# Fitting a nanobody to an aromatic, acidic surface

A surface that mixes aromatic rings with acidic side chains poses two problems at once: a binder must cover the rings without leaving nearby charges and hydroxyls short of partners. This site, on a bacterial DUF2958 domain-containing protein, presented that mixture across several strands and their neighboring loops and helices.

Target sequence: MELLPKDLEEKIPKLYETQNIPSNDKIVYVKYFTPDTNRTWYGVEYSKEDKLFFGYVKGLYPEWGYFSLIELSEIKSPLGLTVERDIHFKPTKFKDIKELNE

Starting nanobody (VHH): QLQLQESGPGLVKPSETLSLTCTVSGGSVSTRNYAWGWIRQPPGKGLEWIGDIVNGRRTNYNPSLENRVTISVDTSKNQFSLKLSSVTAADTAVYYCARKDIYKSLLGEYPVRGQGTLVTVSS

Predicted starting complex, target first:
Amino acid sequence: MELLPKDLEEKIPKLYETQNIPSNDKIVYVKYFTPDTNRTWYGVEYSKEDKLFFGYVKGLYPEWGYFSLIELSEIKSPLGLTVERDIHFKPTKFKDIKELNE
Amino acid sequence: QLQLQESGPGLVKPSETLSLTCTVSGGSVSTRNYAWGWIRQPPGKGLEWIGDIVNGRRTNYNPSLENRVTISVDTSKNQFSLKLSSVTAADTAVYYCARKDIYKSLLGEYPVRGQGTLVTVSS
């Protein structure tokens, strides 16, 4: 599965472009997940040069931070599954993402 | 080897500002591409990420605390700090300062941490 198609890459703000936008108003463009876990990555900004996202990470504890496209492509879950991109996910404000409002 | 040490008052009155400092030794707070952050553990609860600062420039805060938190760096003292305003009893916790490499942060862990300091919010 292609984790970051070029047409989607072009739509995502560059690193720091949303730094003055409150977290709840940032637009999430991509969602990545491992199928067998609750681990989820929500991408808000992307650097093509560094292959680095800024976004929201739901792992050991939820946090805003960075995650690498290269690291995403190399992850193996406990069951040996790889990271997938949610192809049905549409650009959505952080506050409006229903699974994060529980 | 890199070491982090929390310092600050162990007791803070309700409505006041909690203020902690992390002193960095064996390395530099100015080293690029690290997040320098704060996490806490309230009694009987799991770890909660408070926020961090990256490259002395970008601050990232937990949305639930965002309006009360300031994280800053003092490069001359090789320190970074936390201010949490308007505290209540819910802010009582063990506070840790921590560091992570932004290119190796997929799991949300801070592999380098201080020993932690208990801060009690009490009348």
């Amino acid at each position: 599965m292609e984790l970051l198609p070029k047409d989607l890459e072009e739509k995502i703000p560059k690193l720091y472009e949303t730094q003055n936008i409150p977290s709840n108003d940032k637009i999430v463009y991509v969602k990545y997940f491992t199928p067998d876990t609750n681990r989820t990555w929500y991408g808000v900004e992307y650097s093509k040069e560094d292959k680095l996202f800024f976004g929201y990470v739901k792992g050991l504890y939820p946090e805003w931070g960075y995650f690498s496209l290269i690291e995403l492509s190399e992850i193996k879950s406990p069951l040996g599954l790889t990271v997938e991109r949610d192809i049905h996910f549409k650009p959505t404000k952080f506050k409006d993402i229903k699974e994060l409002n529980e | 080897q890199l070491q982090l040490q929390e310092s600050g008052p162990g007791l803070v009155k309700p409505s006041e500002t909690l203020s902690l400092t992390c002193t960095v030794s064996g390395g530099s707070v100015s080293t690029r591409n690290y997040a320098w952050g704060w996490i806490r553990q309230p009694p009987g609860k799991g770890l909660e990420w408070i926020g961090d600062i990256v490259n002395g420039r970008r601050t990232n805060y937990n949305p639930s605390l965002e309006n009360r938190v300031t994280i800053s760096v003092d490069t001359s003292k090789n320190q970074f700090s936390l201010k949490l305003s308007s505290v209540t009893a819910a802010d009582t916790a063990v506070y840790y300062c921590a560091r992570k490499d932004i290119y190796k942060s997929l799991l949300g862990e801070y592999p380098v941490r201080g020993q932690g300091t208990l801060v009690t919010v009490s009348s």

Numbering runs sequentially along each chain, not by an antibody scheme. All structures and binding effects were computed rather than measured, and may be mistaken. Each round edited the best design so far, called the parent.

## Round 1: Arg58Val and Tyr103Asn

Arg58Val with Tyr103Asn underperformed in silico and was discarded. In CDR2, Arg58 had formed a salt bridge with target Glu45 and lain against target Tyr16, Gln19 and Phe54. In CDR3, Tyr103 had hydrogen-bonded to target Asp50. The variant could not be placed reliably, and neither edit could be blamed alone.

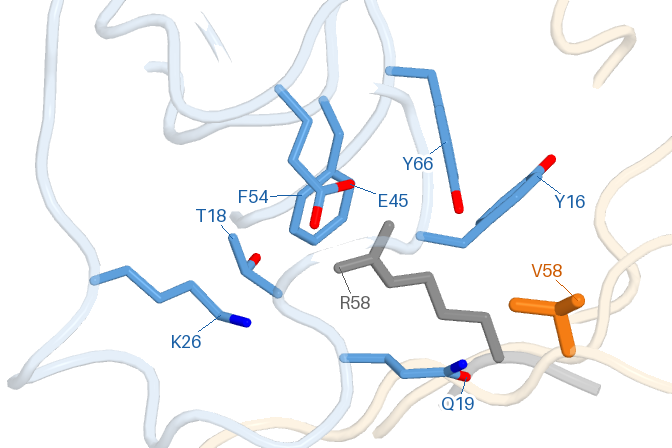
Arg58Val near target Tyr16, Glu45 and Phe54, with the old side chain gray, the new orange and target residues blue. Only one of the repeated predictions is pictured each time, with dashes for its possible hydrogen bonds; the description keeps to bonds found in a majority of the models.

## Round 2: Val54Glu and Tyr103Arg

Val54Glu with Tyr103Arg came out ahead in the prediction and became the parent. In CDR2, Val54 had touched only target Tyr66, whereas glutamate contacted and hydrogen-bonded to both Tyr16 and Tyr66. Arg103 lost the bond to target Asp50 and merely grazed target Leu52. Tyrosine hydroxyls suit a carboxylate, but this round did not separate the edits.

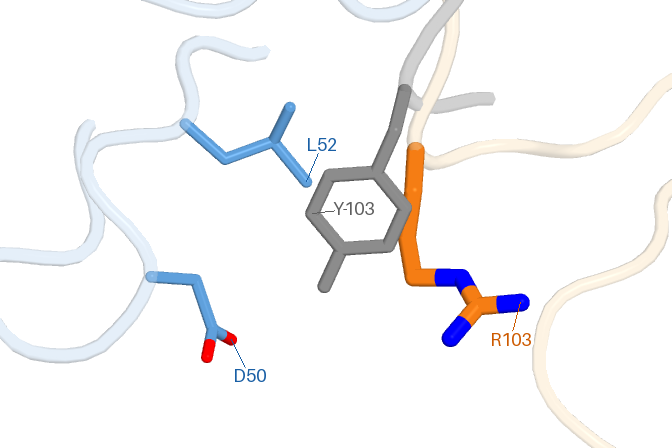
Tyr103Arg beside target Asp50 and Leu52.

## Round 3: Leu107Phe

Leu107Phe was predicted to strengthen binding and was kept. This CDR3 leucine had met only target Val57. Phenylalanine also reached target Glu63, Gly65, Tyr66 and Phe67, suggesting that its broad ring covered the strands more fully.

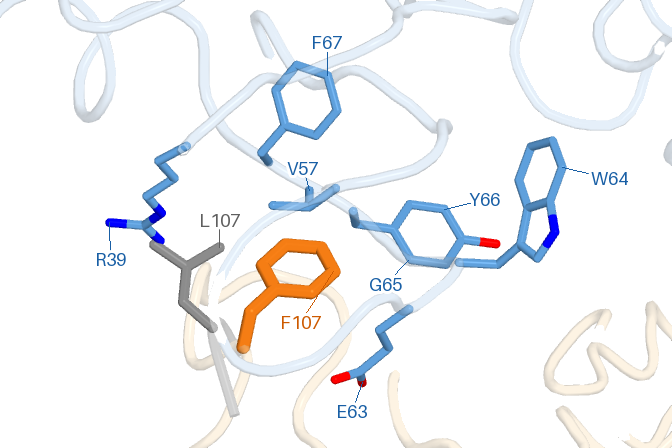
Leu107Phe among target Val57, Glu63, Tyr66 and Phe67.

## Round 4: Arg58Ile and Lys100Leu

Arg58Ile with Lys100Leu fell far behind the parent in the prediction. Arg58 had paired with target Glu45, and CDR3's Lys100 with target Glu63. No dependable complex emerged, plausibly because hydrocarbon side chains could replace neither salt bridge.

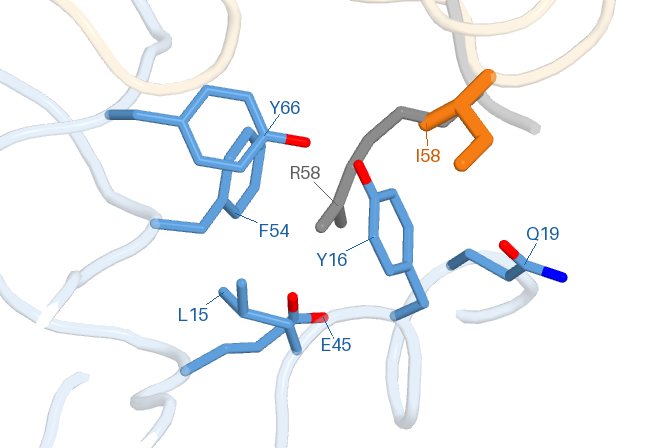
Arg58Ile laid onto the parent's pose, near target Tyr16, Glu45 and Phe54.

## Round 5: Glu54Val

The reversion Glu54Val had a strongly negative predicted effect. Valine lost the hydrogen bonds to target Tyr16 and Tyr66 and only brushed the latter. The binder shifted, and its Arg58 also lost a bond to target Tyr66. Tested alone, the glutamate appeared to help hold CDR2 in position.

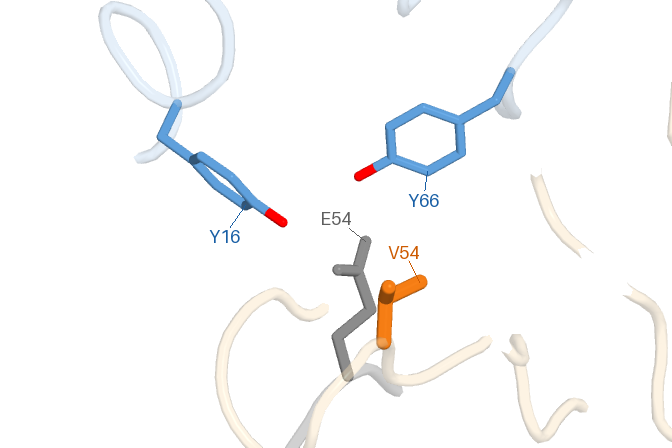
Glu54Val beside target Tyr16 and Tyr66.

## Round 6: Arg58Glu and Ser105Arg

Arg58Glu with Ser105Arg greatly underperformed in silico, yielding no trustworthy placement. The first edit reversed the charge facing target Glu45. The second replaced a small CDR3 residue that had hydrogen-bonded to target Glu71 and the backbone of target Ser68. Repulsion and crowding were both possible causes.

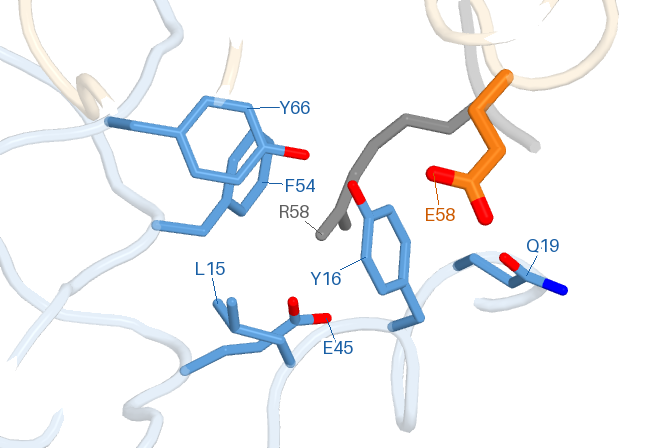
Arg58Glu laid onto the parent's pose, near target Tyr16, Glu45 and Tyr66.

## Round 7: Asp52His and Ser105Val

Together, Asp52His and Ser105Val were predicted to weaken binding sharply. In CDR2, histidine removed a negative charge near target Glu63 but scarcely met target Trp64 and Gly65. Val105 stayed against target Phe67 while losing the bonds to target Ser68 and Glu71. Binder Lys100 also lost its bond to the target backbone. Any relief of repulsion was apparently outweighed.

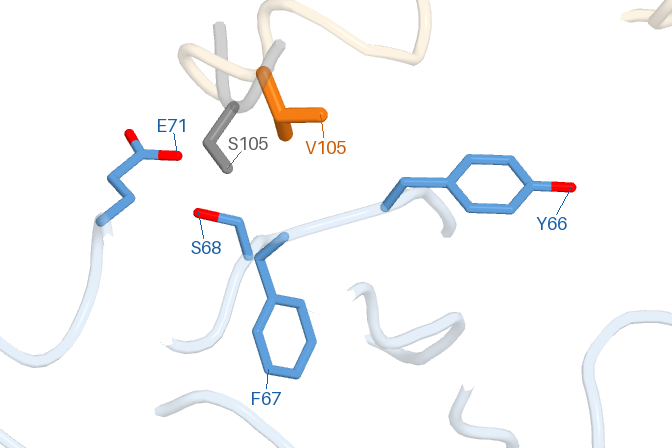
Ser105Val beside target Phe67, Ser68 and Glu71.

## Round 8: Ser105Ile and Tyr110Gln

Ser105Ile with Tyr110Gln came out about level in the prediction, so the parent stayed. Ile105 lost serine's hydrogen bonds but rested against target Phe67 and Glu71. In CDR3, Gln110 gave up tyrosine's bond to target Glu63. A hydroxyl at 105 thus seemed dispensable here, although the edits might have offset each other.

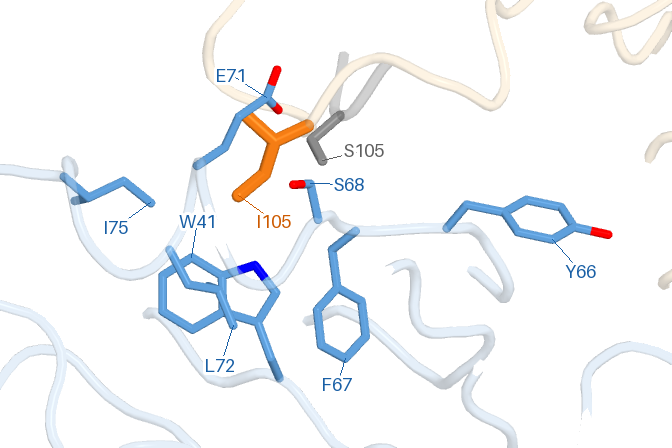
Ser105Ile among target Trp41, Phe67, Ser68 and Glu71.

## Round 9: Lys100Arg

The predicted effect of Lys100Arg was negative. Arginine preserved the salt bridge to target Glu63 but lost lysine's hydrogen bond to the backbone of target Trp64. Charge alone seemed insufficient: lysine's compact ammonium group may have fitted where the flat guanidinium could not.

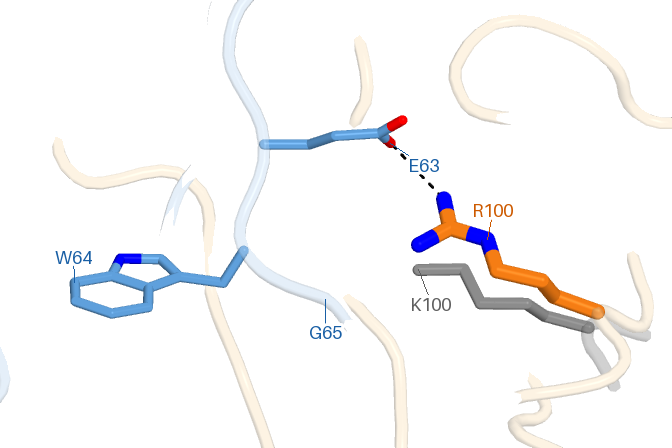
Lys100Arg beside target Glu63, Trp64 and Gly65.

## Round 10: Ile102Met

Ile102Met underperformed the parent in silico. Both side chains at this CDR3 position lay against target Tyr66, although binder Ser105 lost contact with target Phe67. The contacts offered no clear explanation; perhaps the stiffer, branched isoleucine supported the loop better.

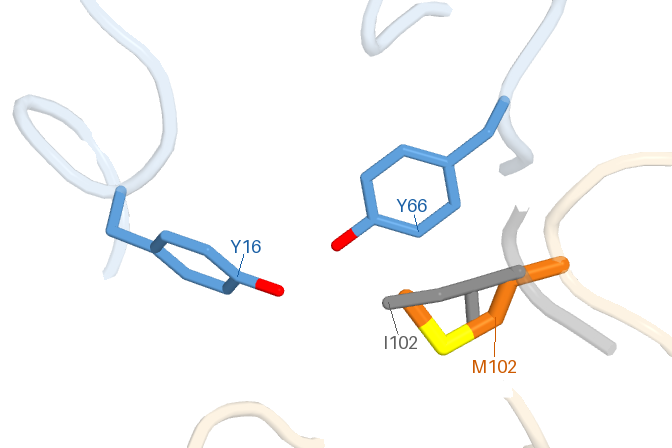
Ile102Met near target Tyr16 and Tyr66.

## Round 11: Arg58Ala

Arg58Ala came out far behind in the prediction. Alanine only skimmed target Gln19, giving up the target's Glu45 salt bridge, Tyr66 hydrogen bond and contacts with Tyr16 and Phe54. Binder Arg57 took over several of these interactions, but was apparently a poor substitute.

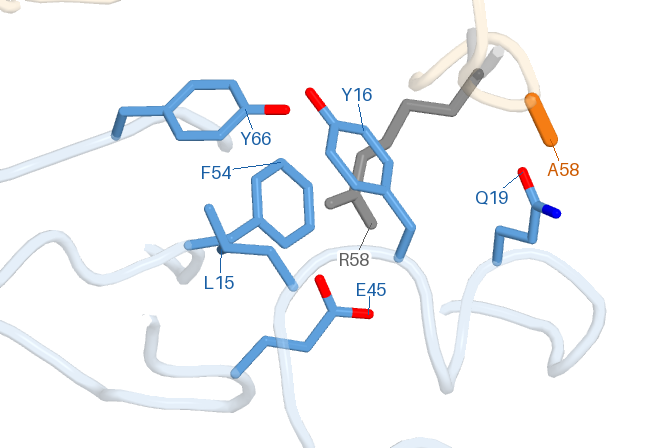
Arg58Ala near target Tyr16, Gln19, Glu45 and Phe54.

## Round 12: Glu54Trp

Glu54Trp was predicted to weaken binding greatly, and its binding geometry was uncertain. The bulky indole probably could not fit against target Tyr16 and Tyr66, or accept their hydrogen bonds as glutamate had.

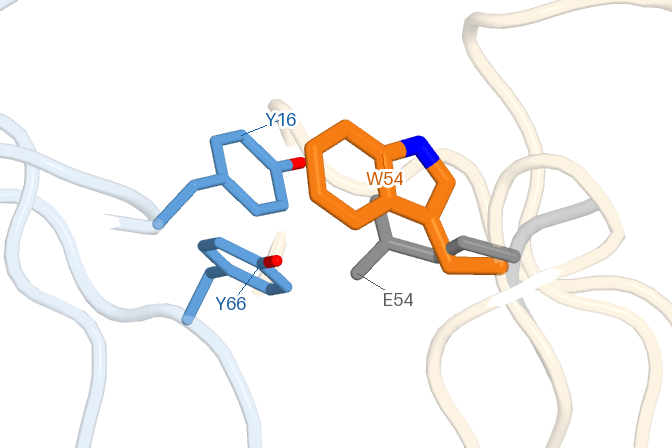
Glu54Trp laid onto the parent's pose, beside target Tyr16 and Tyr66.

## Round 13: Tyr110Ile

Tyr110Ile outperformed the parent in silico and was carried forward. It exchanged a hydrogen bond to target Glu63 for nonpolar contact with target Leu60, a natural partner for isoleucine. Nearby changes may also have contributed: binder Leu106 gained a backbone bond to target Trp41 and contact with target Val57, while binder Phe107 left target Val57, Glu63 and Gly65.

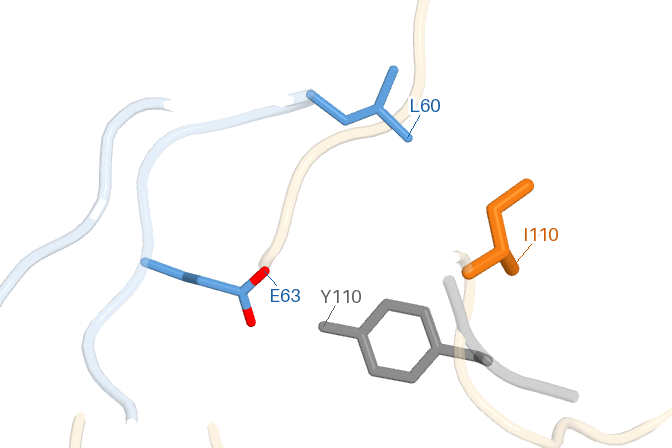
Tyr110Ile beside target Leu60 and Glu63.

## Round 14: Arg58Phe and Ser105Thr

For Arg58Phe with Ser105Thr, the predicted effect was strongly negative. Phenylalanine leaned on target Tyr16 and Gln19 but lost the polar links to target Glu45 and Tyr66. Thr105 retained all of serine's contacts, making the missing arginine the likelier cause.

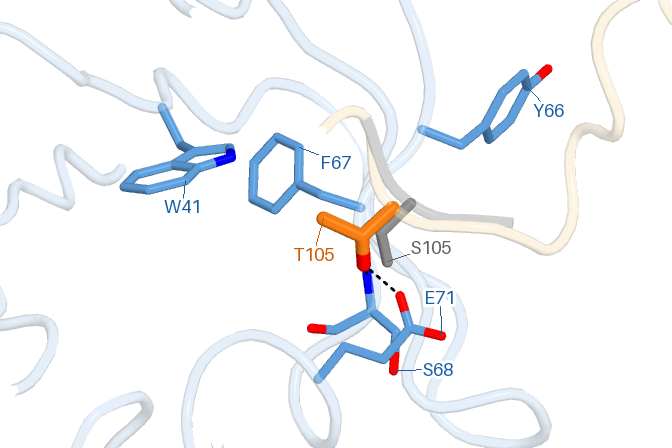
Ser105Thr beside target Phe67, Ser68 and Glu71.

## Round 15: Glu54Gln and Leu106Tyr

Glu54Gln with Leu106Tyr underperformed by a wide margin in silico. Glutamine still touched target Tyr66 but hydrogen-bonded to neither target tyrosine. Tyr106 moved to target Arg39 and Ile75, abandoning leucine's backbone bonds to target Trp41 and Tyr66. Either loss could have mattered.

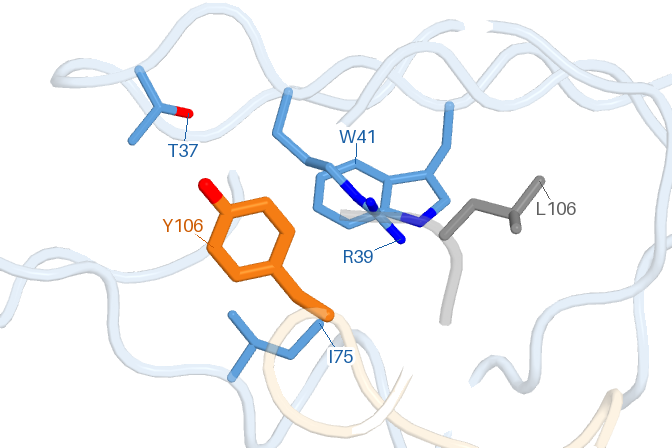
Leu106Tyr near target Arg39, Trp41 and Ile75, with the parent laid onto the new pose.

## Round 16: Gly56Leu

Gly56Leu left predicted binding essentially unchanged and was not adopted. Neither residue at this CDR2 position made lasting contact with the target, so the added hydrocarbon presumably had nothing to cover.

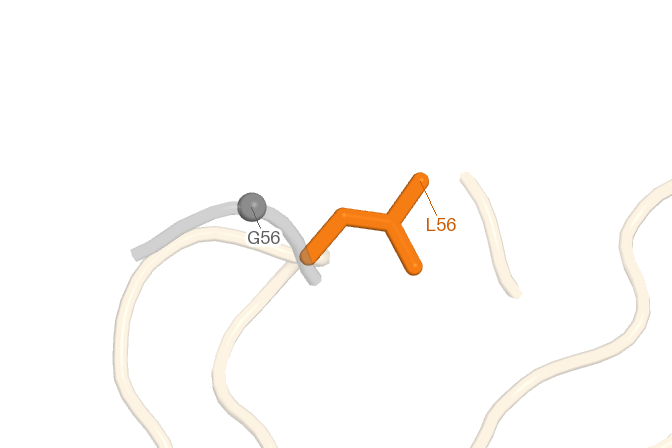
Gly56Leu, with no target residue close enough to draw.

## Round 17: Asn55Tyr and Ser105Thr

Asn55Tyr with Ser105Thr had a positive predicted effect, and both were kept. Position 55 in CDR2 had no consistent target partner before or after, and Thr105 reproduced serine's interactions with target Phe67, Ser68 and Glu71. The contacts neither explained the gain nor assigned it to one edit.

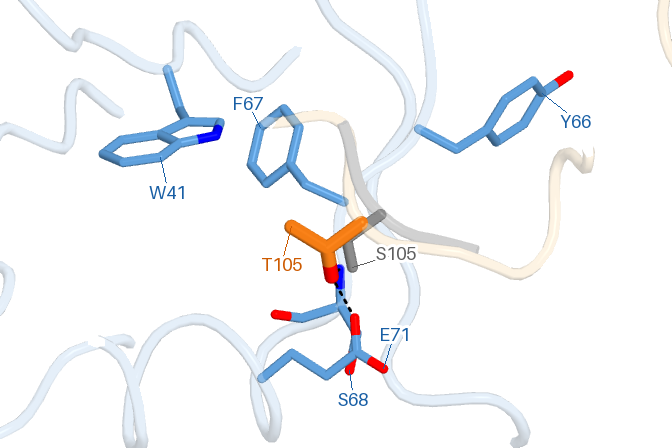
Ser105Thr among target Trp41, Phe67, Ser68 and Glu71.

## Round 18: Glu54Val and Thr105Ser

The reversions Glu54Val and Thr105Ser together landed far behind in the prediction. Valine again lost the bonds to target Tyr16 and Tyr66, while Ser105 lost its hold on target Phe67, Ser68 and Glu71. Serine had made those contacts in earlier parents, and Glu54Val alone had been costly, so valine was the likelier cause.

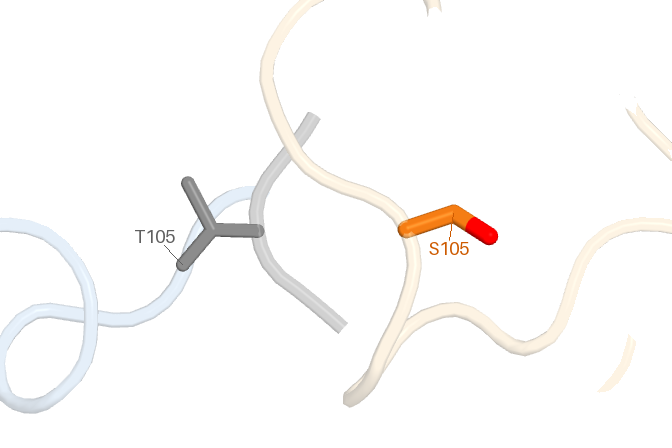
Thr105Ser with the parent laid onto the new pose and no target residue close enough to draw.

## Round 19: Lys100Asp

Lys100Asp was predicted to weaken binding severely. The salt bridge to target Glu63 became a meeting of two negative charges, and the bond to target Trp64's backbone disappeared. Binder Glu54 also lost target Tyr16, suggesting that the disturbance spread to CDR2.

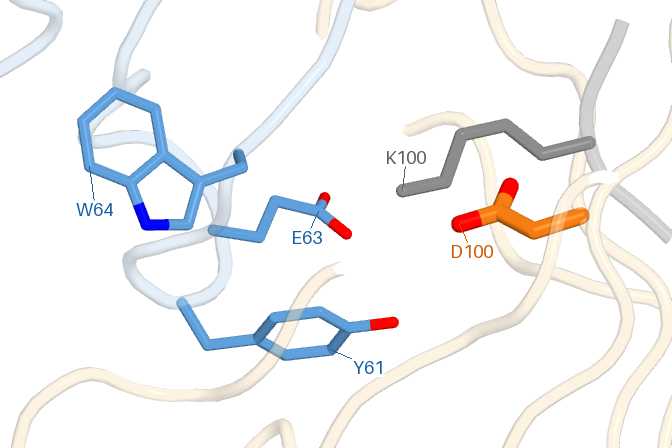
Lys100Asp near target Tyr61, Glu63 and Trp64.

## The resulting design

The best design came from round 17 and carried Val54Glu, Asn55Tyr, Tyr103Arg, Ser105Thr, Leu107Phe and Tyr110Ile. It far outperformed the starting nanobody in silico, with a confidently modelled interface.

Final sequence: QLQLQESGPGLVKPSETLSLTCTVSGGSVSTRNYAWGWIRQPPGKGLEWIGDIEYGRRTNYNPSLENRVTISVDTSKNQFSLKLSSVTAADTAVYYCARKDIRKTLFGEIPVRGQGTLVTVSS

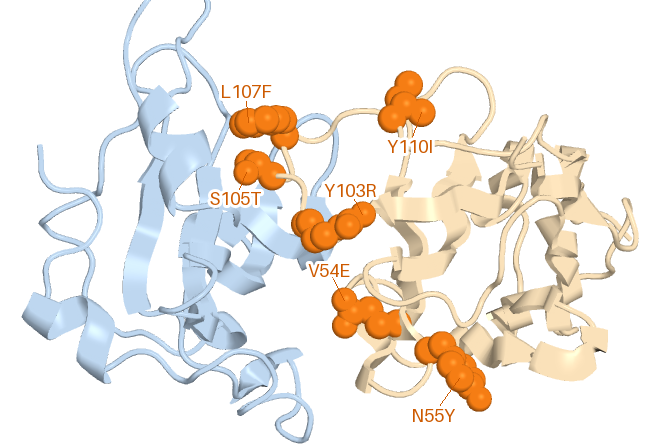
The whole final complex, with the target pale blue, the binder pale orange and side chains that differ from the start as orange spheres.

## What this target wants from a binder

The predictions favored three precisely placed charges on the binder. Glu54 accepted hydrogen bonds from target Tyr16 and Tyr66. Arg58 paired with target Glu45 while lying against aromatic rings, and Lys100 reached both target Glu63 and the backbone of target Trp64.

Around these, they favored nonpolar CDR3 side chains: Ile102 against target Tyr66, Leu106 against target Val57, Ile110 against target Leu60, and Phe107, which ended up against target Trp41 and Ile75. Serine or threonine at 105 suited target Ser68 and Glu71, though isoleucine was tolerated in one pairing. The binder's framework residues Trp49 and Pro63 covered further aromatic surface but were never tested.

The predictions argued against removing Arg58, putting valine or tryptophan at 54, or placing an acid at 100. Even the conservative Lys100Arg and Ile102Met came out behind, suggesting that this surface selected for side-chain shape as well as charge and hydrophobicity.